# Nanobody variants against a CENP-V/GFA domain-containing protein

The target was a CENP-V/GFA domain-containing protein from Pseudomonadota.

Target sequence: MNKIKGGCHCGSVAWEFDLPIKTVVKCHCSMCRKLQGSDHSTYVVVPKEQFSLSKGEDSVISYQATEKSYKNFCSTCGTPTHLFNGKHFPEDFVLPLGIIKNYTDELAPQIQVYTSEKPLWSNIHDDVPLFS

Starting nanobody, numbered sequentially along the chain: QVQLVESGGGMVQPGGSLRLSCAASGFTFRRFRMAWVRRAPGKGPEWVSTISQLGIETYYADSVKGRFTISRDNAKNTLYLQMNSLKPEDTALYYCARLIIFILEEGGGLADYWGQGTQVTVSS

Predicted complex (target, then binder):
């Protein structure tokens, strides 16, 4: 199977990964909402050994969000490109689903977490398993 | 309500074959990776095989590689395991499982639903 590819809006940063992934998570926690500027975040969880940065290593800025987590983003356009969550996924990158170029249903969300933290106006209308 | 119902187990002599089926209902089957897990008498669960949502990717434990084939029919909401060249050590209760996390290097991951299982017994 061909590699799954993603990248920032301006094209300066690009990555690719091989299957299989560990999971795809919709996260409703307040930190994920702030880090992505959205009502939730959807991440593909990929072992680091299956991931490679194909373009733009010098264009990546890292923000230390907690002691064990950081967000990488493009220095030019600000797109979050690949994140690290050392508490829950210490051997993986977590990748924003929304920047995948060759999406496939092999990447459909598998779990939702922190649904008790979602905004009241945010409704869940799918059958993806829920965890508070 | 999510249901997974396994069938197709039975008694077979060493070298024989069986085909297991798992009927899925209560969820959008094609959106989930599925697995077979087995439990031998007196032992903990052992991951056997995983298949991706579209059936494009399949993964096997070393102990069954080359002998077992996982497949799925998304139109019929059914998962299959074709077991050939069966050995006495394949004797176990076989479960169909819906995966939410898959970790290939650790053999399996986390399932949120599984059925009651179907017994496979291999003896001469």
């Amino acid at each position: 199977m061909n590699k799954i590819k993603g990248g920032c809006h301006c094209g300066s940063v690009a990555w690719e990964f091989d299957l299989p992934i560990k999971t795809v998570v919709k996260c409703h926690c307040s930190m994920c909402r702030k880090l992505q500027g959205s009502d939730h975040s959807t991440y593909v969880v990929v072992p680091k050994e299956q991931f490679s940065l194909s373009k733009g290593e010098d264009s990546v800025i890292s923000y230390q969000a907690t002691e064990k987590s950081y967000k990488n983003f493009c220095s030019t356009c600000g797109t979050p490109t690949h994140l690290f969550n050392g508490k829950h996924f210490p051997e993986d990158f977590v990748l924003p689903l929304g920047i995948i170029k060759n999406y496939t249903d092999e990447l459909a969300p598998q779990i939702q977490v922190y649904t008790s933290e979602k905004p009241l106006w945010s409704n869940i209308h799918d059958d993806v398993p829920l965890f508070s | 309500q999510v249901q997974l119902v396994e069938s197709g187990g039975g008694m077979v002599q060493p070298g024989g074959s069986l085909r297991l089926s798992c009927a899925a209902s209560g969820f959008t089957f094609r959106r989930f990776r599925m697995a077979w897990v087995r439990r031998a008498p007196g032992k903990g669960p052992e991951w056997v095989s995983t298949i991706s949502q579209l059936g494009i990717e399949t993964y096997y434990a070393d102990s069954v590689k080359g002998r077992f084939t996982i497949s799925r029919d998304n139109a019929k909401n059914t998962l299959y395991l074709q077991m050939n060249s069966l050995k006495p050590e394949d004797t176990a209760l076989y479960y169909c499982a819906r995966l939410i996390i898959f970790i290939l290097e650790e053999g399996g991951g986390l399932a949120d639903y599984w059925g009651q299982g179907t017994q496979v017994t291999v003896s001469s």

All structures and binding effects described here were computed, and none was measured.

## CDR1 and CDR2 against the target backbone

R33L, in CDR1 of the starting nanobody, was predicted to weaken binding. Binder Arg33 had donated hydrogen bonds to the backbone of target Ile21 and Lys22. A leucine side chain cannot form such bonds, which may explain why the variant could not be placed reliably on the target. The starting sequence remained the working design.

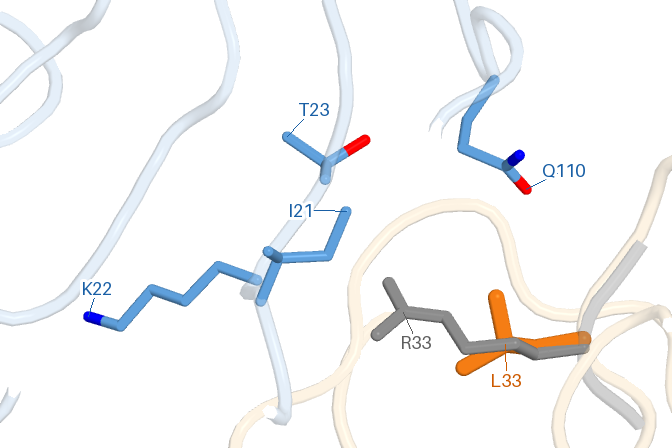
R33L is shown with the old side chain in gray, the new one in orange, and target Ile21, Lys22, Thr23 and Gln110 in blue. Only one of the repeated predictions is pictured each time, with dashes for its possible hydrogen bonds; only those that persist from model to model count as bonds in the text.

Predicted binding improved with Q53N, in CDR2. Binder Gln53 had rested against target Glu106 and hydrogen-bonded to its backbone. Asn53, shorter by a methylene, still lay against Glu106 but bonded to the backbone of target Asp105 instead, and binder Leu54 gained contact with Asp105. The shorter amide seemed to suit this target loop better, and Q53N entered the working design.

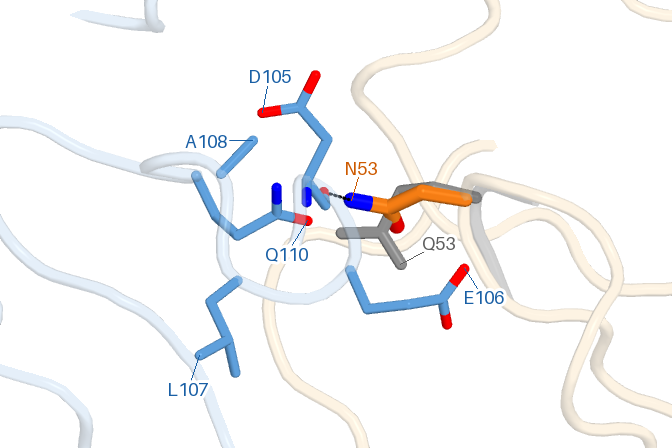
Q53N is shown beside target Asp105, Glu106, Leu107, Ala108 and Gln110.

## CDR3 and its base

I101R was predicted to be very harmful. Binder Ile101 had lain against Lys22 and Thr23 on a target strand, whereas the arginine variant had no dependable bound arrangement. A long, positively charged side chain was probably a poor replacement for a compact hydrophobic one beside a lysine. Ile101 was retained.

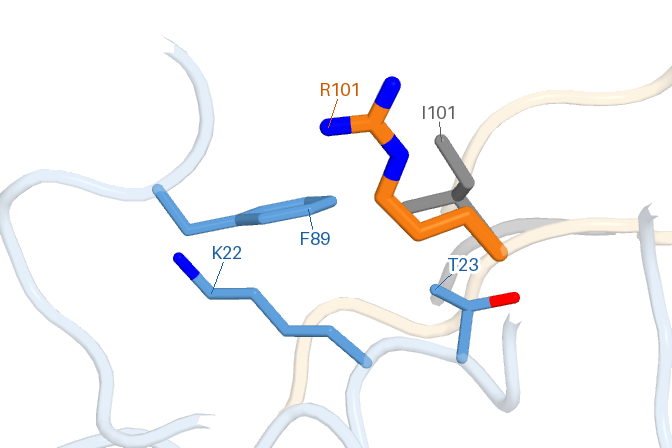
I101R is overlaid on the earlier design's pose, near target Lys22, Thr23 and Phe89.

At the neighbouring position, I100N sharply reduced predicted binding. Binder Ile100 had hydrogen-bonded through its backbone to target Thr23 and nestled against target Ile111. With asparagine, the binder's placement became uncertain. Because asparagine has the same backbone groups, the likelier cause was a polar amide taking the place of a hydrophobic contact. The substitution was dropped.

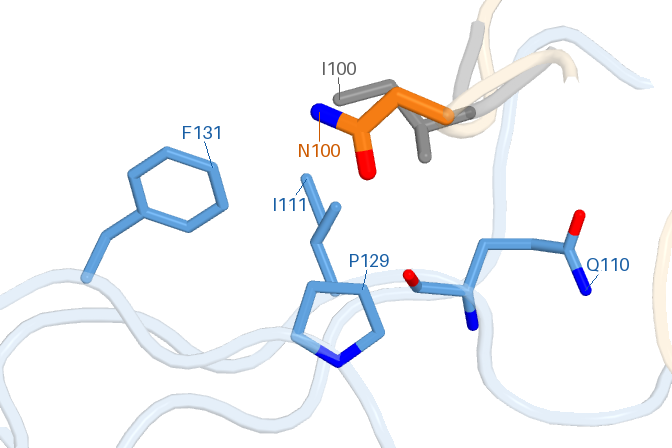
I100N is overlaid on the earlier design's pose, with target Gln110, Ile111, Pro129 and Phe131.

L99V, at the start of CDR3, was predicted to strengthen binding. Leucine and valine alike only grazed target Gln110, and binder Leu104 lost its contact with target Pro20, so the contacts did not explain the gain. The smaller, beta-branched valine may have influenced how the loop sat on the nanobody. L99V joined Q53N in the working design.

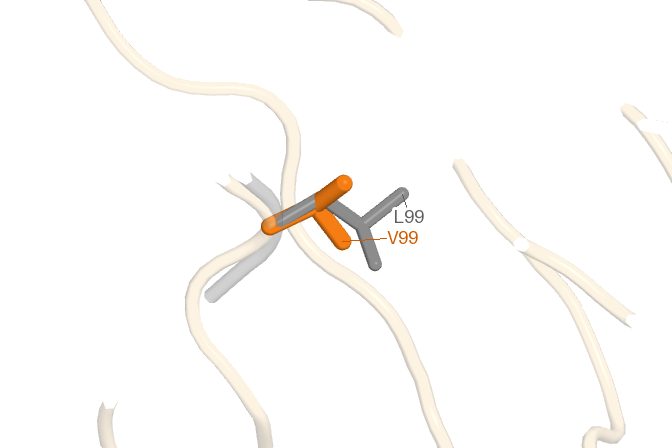
L99V is shown with no target residue close enough to be drawn.

Predicted binding was essentially unchanged by I101L. Leucine rested on target Thr23 as isoleucine had, and binder Leu104 regained contact with target Pro20. Together with the arginine result, this suggested that hydrophobic character at about this size mattered more than the branching pattern. The working design kept Ile101.

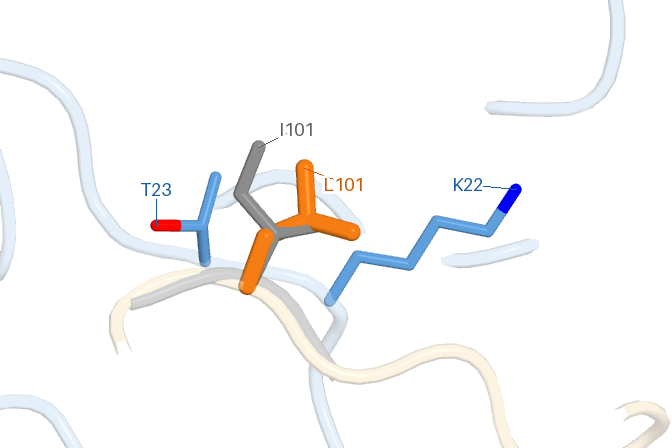
I101L is shown next to target Lys22 and Thr23.

D112S, toward the far end of CDR3, was predicted to weaken binding greatly. Binder Asp112 had made only glancing contact with target Pro129, yet the serine variant lacked a reliable bound position. So slight a contact did not account for the result, although an internal role in shaping the loop was possible. Asp112 stayed.

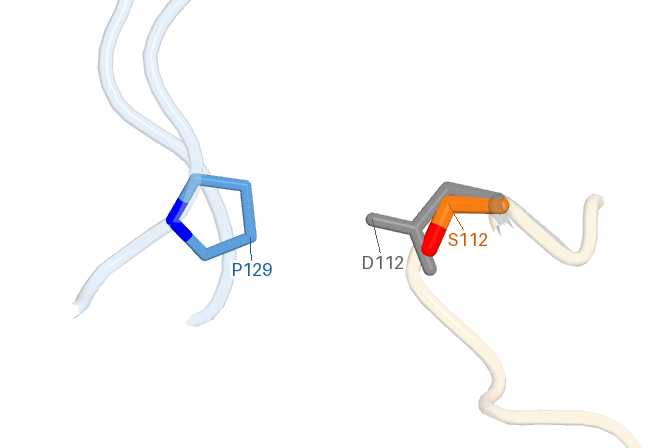
D112S is overlaid on the earlier design's pose, near target Pro129.

## Around target Ile21 and Glu106

In CDR2, L54D was predicted to be strongly harmful. Binder Leu54 had lain across target Asp105 and Glu106, with its backbone hydrogen-bonded to Glu106. The variant could not be positioned with confidence. Aspartate removed nonpolar surface and would have brought a negative charge up to an acidic loop, making repulsion a plausible cause. Leu54 was kept.

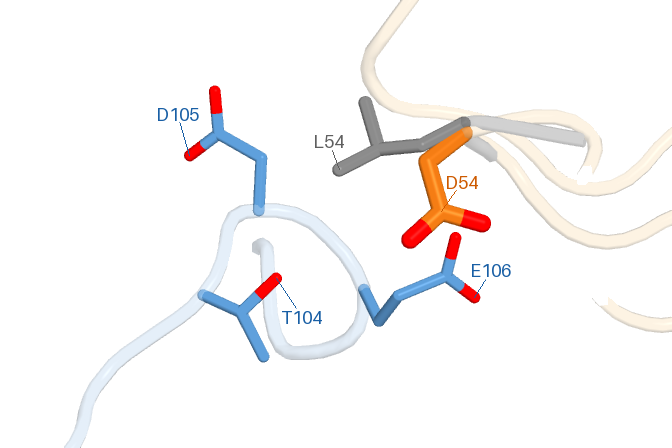
L54D is overlaid on the earlier design's pose, beside target Thr104, Asp105 and Glu106.

R33W caused a large reduction in predicted binding. Tryptophan leaned on target Ile21 and Gln110 but lacked arginine's hydrogen bonds to the Ile21 and Lys22 backbone. Nearby in CDR1, Arg31 lost its contact with target Ala108 and its backbone bond to Gln110, and Phe32 also came away from Gln110. A new salt bridge between binder Arg31 and target Asp126 apparently could not compensate, and the variant was set aside.

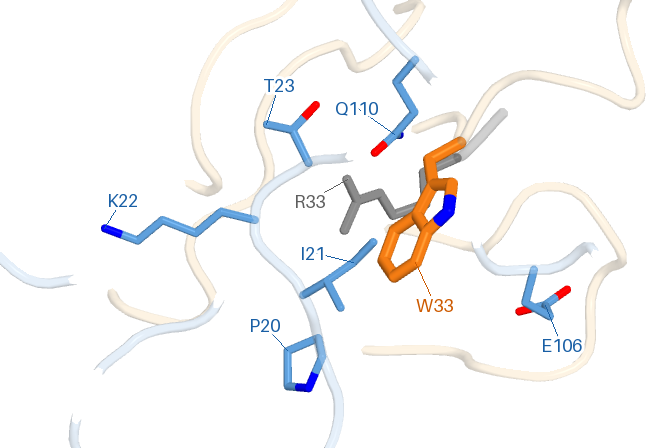
R33W is shown among target Pro20, Ile21, Lys22, Thr23, Glu106 and Gln110.

The CDR3 substitution F102T was predicted to weaken binding severely. Threonine preserved the main-chain hydrogen bond with target Lys22 but lost the phenylalanine's contact with target Pro20. The binder shifted, its Arg33 stopped bonding to the Lys22 backbone, and its Ile103 parted from Lys22. Aromatic rings pair well with proline, and this one probably helped hold the binder in register. Phe102 remained.

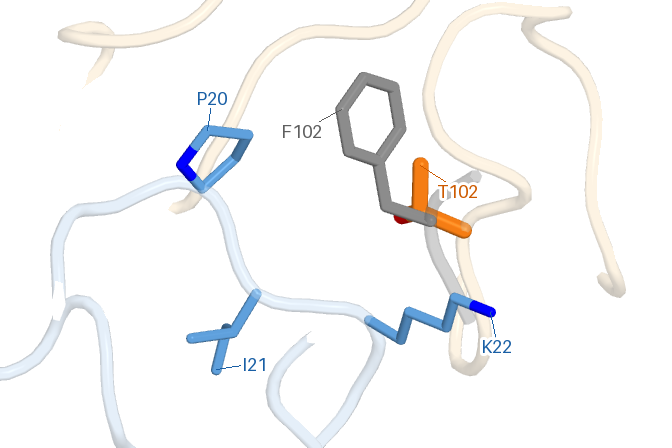
F102T is shown against target Pro20, Ile21 and Lys22.

Predicted binding was much reduced by R31F, in CDR1. Binder Arg31 had rested on target Ala108 and hydrogen-bonded through its backbone to target Gln110. No trustworthy complex emerged with phenylalanine. A rigid ring may have fitted poorly where a flexible chain had lain, or the positive charge may have mattered near acidic target residues. The working design kept Arg31.

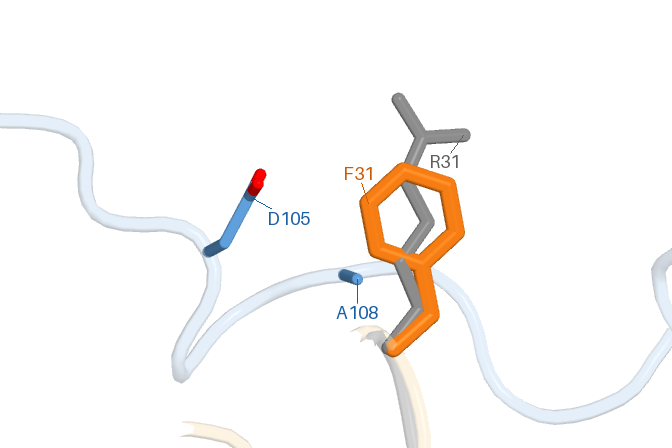
R31F is overlaid on the earlier design's pose, with target Asp105 and Ala108.

E57I, in CDR2, was predicted to be helpful. Binder Glu57 had only brushed target Met1, Leu19 and Pro20, whereas isoleucine settled against Leu19. Elsewhere, binder Leu104 gained contact with target Pro20 and binder Ile103 lost contact with target Lys22. A hydrophobic side chain probably matched this nonpolar patch better than a carboxylate did. E57I was carried forward with Q53N and L99V.

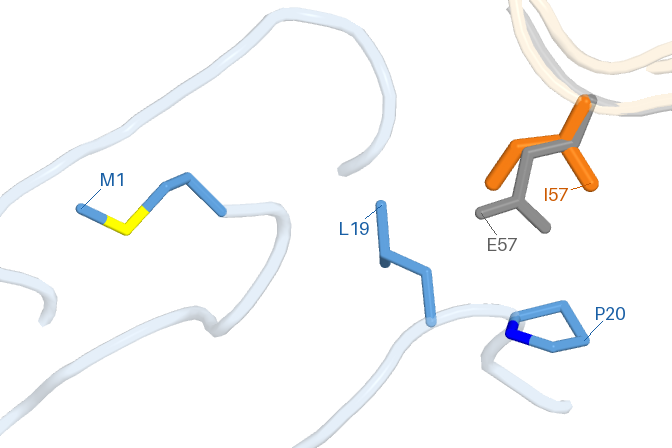
E57I is shown near target Met1, Leu19 and Pro20.

In the same loop, S52F was predicted to weaken binding substantially. Binder Ser52 had hydrogen-bonded to target Glu106, and phenylalanine exchanged that bond for packing against Glu106 and Pro20. Binder Ile103 regained target Lys22, but binder Arg31 and Ile56 lost their contacts with target Ala108 and Glu106, respectively. The site appeared to favor a small hydrogen-bond donor over added bulk, and Ser52 stayed.

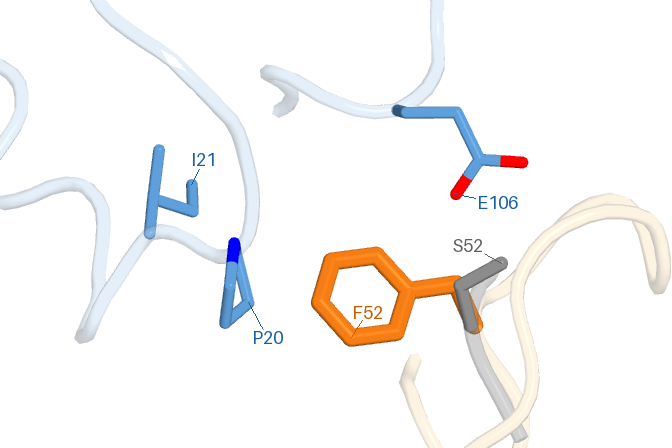
S52F is shown with target Pro20, Ile21 and Glu106.

R33S was predicted to be highly harmful. The serine variant had no well-defined place on the target. Although serine can donate a hydrogen bond, it was probably too short to reach the backbone of target Ile21 and Lys22 as arginine had. It was not adopted.

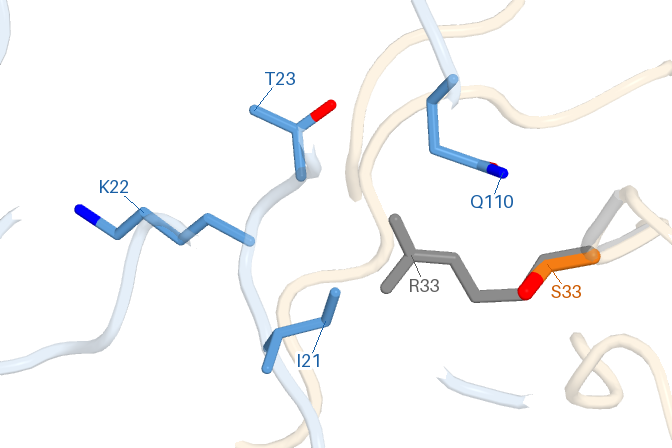
R33S is overlaid on the earlier design's pose, near target Ile21, Lys22, Thr23 and Gln110.

With R33Q, predicted binding was reduced. Glutamine merely skimmed target Ile21, Lys22 and Gln110, without arginine's bonds to the backbone. Target Pro20 also gained contact with binder Ile57 and lost it with binder Tyr59. Taken with leucine, tryptophan and serine, this suggested that the position depended on arginine's combination of reach and charged donor groups. Arg33 was retained.

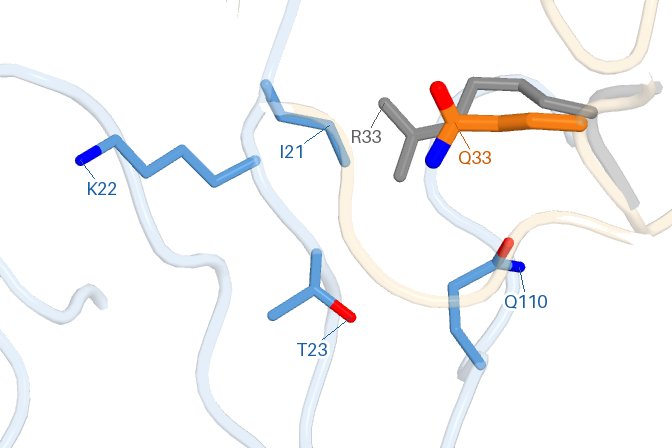
R33Q is shown beside target Ile21, Lys22, Thr23 and Gln110.

## Near target Glu49 and Asp127

E105D, in CDR3, was predicted to be harmless but brought no clear gain. Binder Glu105 had sat close to the like charges of target Glu49 and Glu91. The shorter aspartate was no longer near Glu91 but remained near Glu49, so any repulsion was perhaps only partly relieved. The working design kept Glu105.

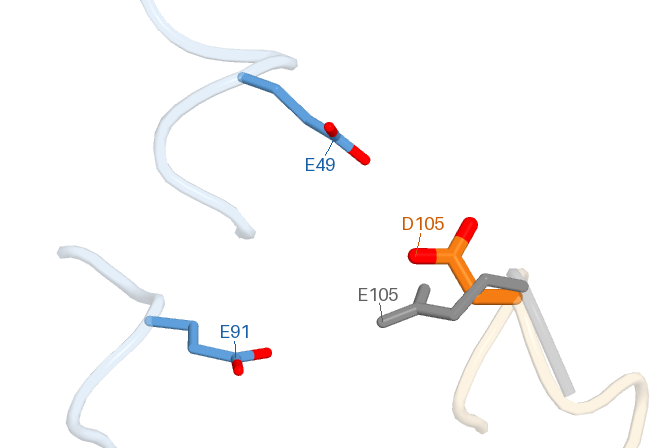
E105D is shown with target Glu49 and Glu91.

F27K, in CDR1, greatly reduced predicted binding. Binder Phe27 had scarcely reached target Asp127, and lysine made no consistent target contact. Binder Thr28, however, lost its backbone and side-chain hydrogen bonds to Asp127 and simply rested against it, while binder Arg31 left target Ala108. Binder Asn53 gained a backbone bond to target Glu106. Phe27 probably supported the shape of CDR1 from within, and it was kept.

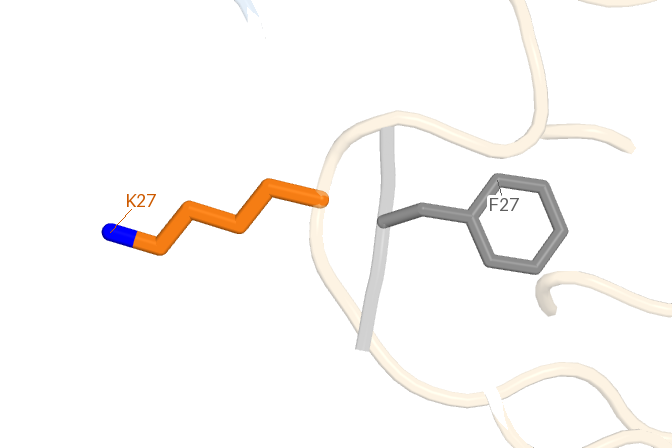
F27K is shown with the old binder overlaid on the new pose and no target residue close enough to be drawn.

## The whole interface

The best design overall carried Q53N, L99V and E57I. Its predicted binding was greatly improved over the start, and its interface was modelled with confidence.

Final sequence: QVQLVESGGGMVQPGGSLRLSCAASGFTFRRFRMAWVRRAPGKGPEWVSTISNLGIITYYADSVKGRFTISRDNAKNTLYLQMNSLKPEDTALYYCARVIIFILEEGGGLADYWGQGTQVTVSS

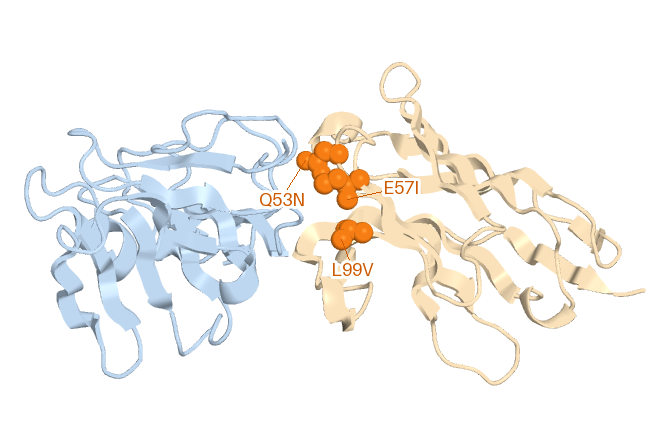
The final complex is shown with the target in pale blue, the binder in pale orange, and side chains that differ from the start as orange spheres.

The predictions favored a binder that met the target stretch from Leu19 to Thr23 with both hydrogen bonds and nonpolar surface. On the binder, this meant arginine at 33 to reach the target backbone, an aromatic ring at 102 against target Pro20, isoleucine or leucine at 101 against target Thr23, and a hydrophobic side chain at 57 against target Leu19. Binder Tyr59 and Leu104 also covered Pro20, though neither was varied. A hydrophobic residue was preferred at binder position 100 too, where isoleucine linked target Thr23 with Ile111 and Phe131.

At target Asp105 and Glu106, the preferred CDR2 had a small hydrogen-bond donor at 52, a short amide at 53 and a nonpolar side chain at 54. In CDR1, the predictions favored keeping Thr28 bonded to target Asp127 and Arg31 against target Ala108 and Gln110. They also favored binder Phe27, Val99 and Asp112 despite little target contact, possibly because these shaped the loops.

The changes to avoid, by these predictions, were replacing binder Arg33, placing a negative charge at 54 or a positive one at 101, making 100 or 102 polar, and putting a bulky ring at 31 or 52. Extra packing at 33 or 52 did not make up for lost hydrogen bonds, and slight contact with the target did not mean that a residue was safe to change.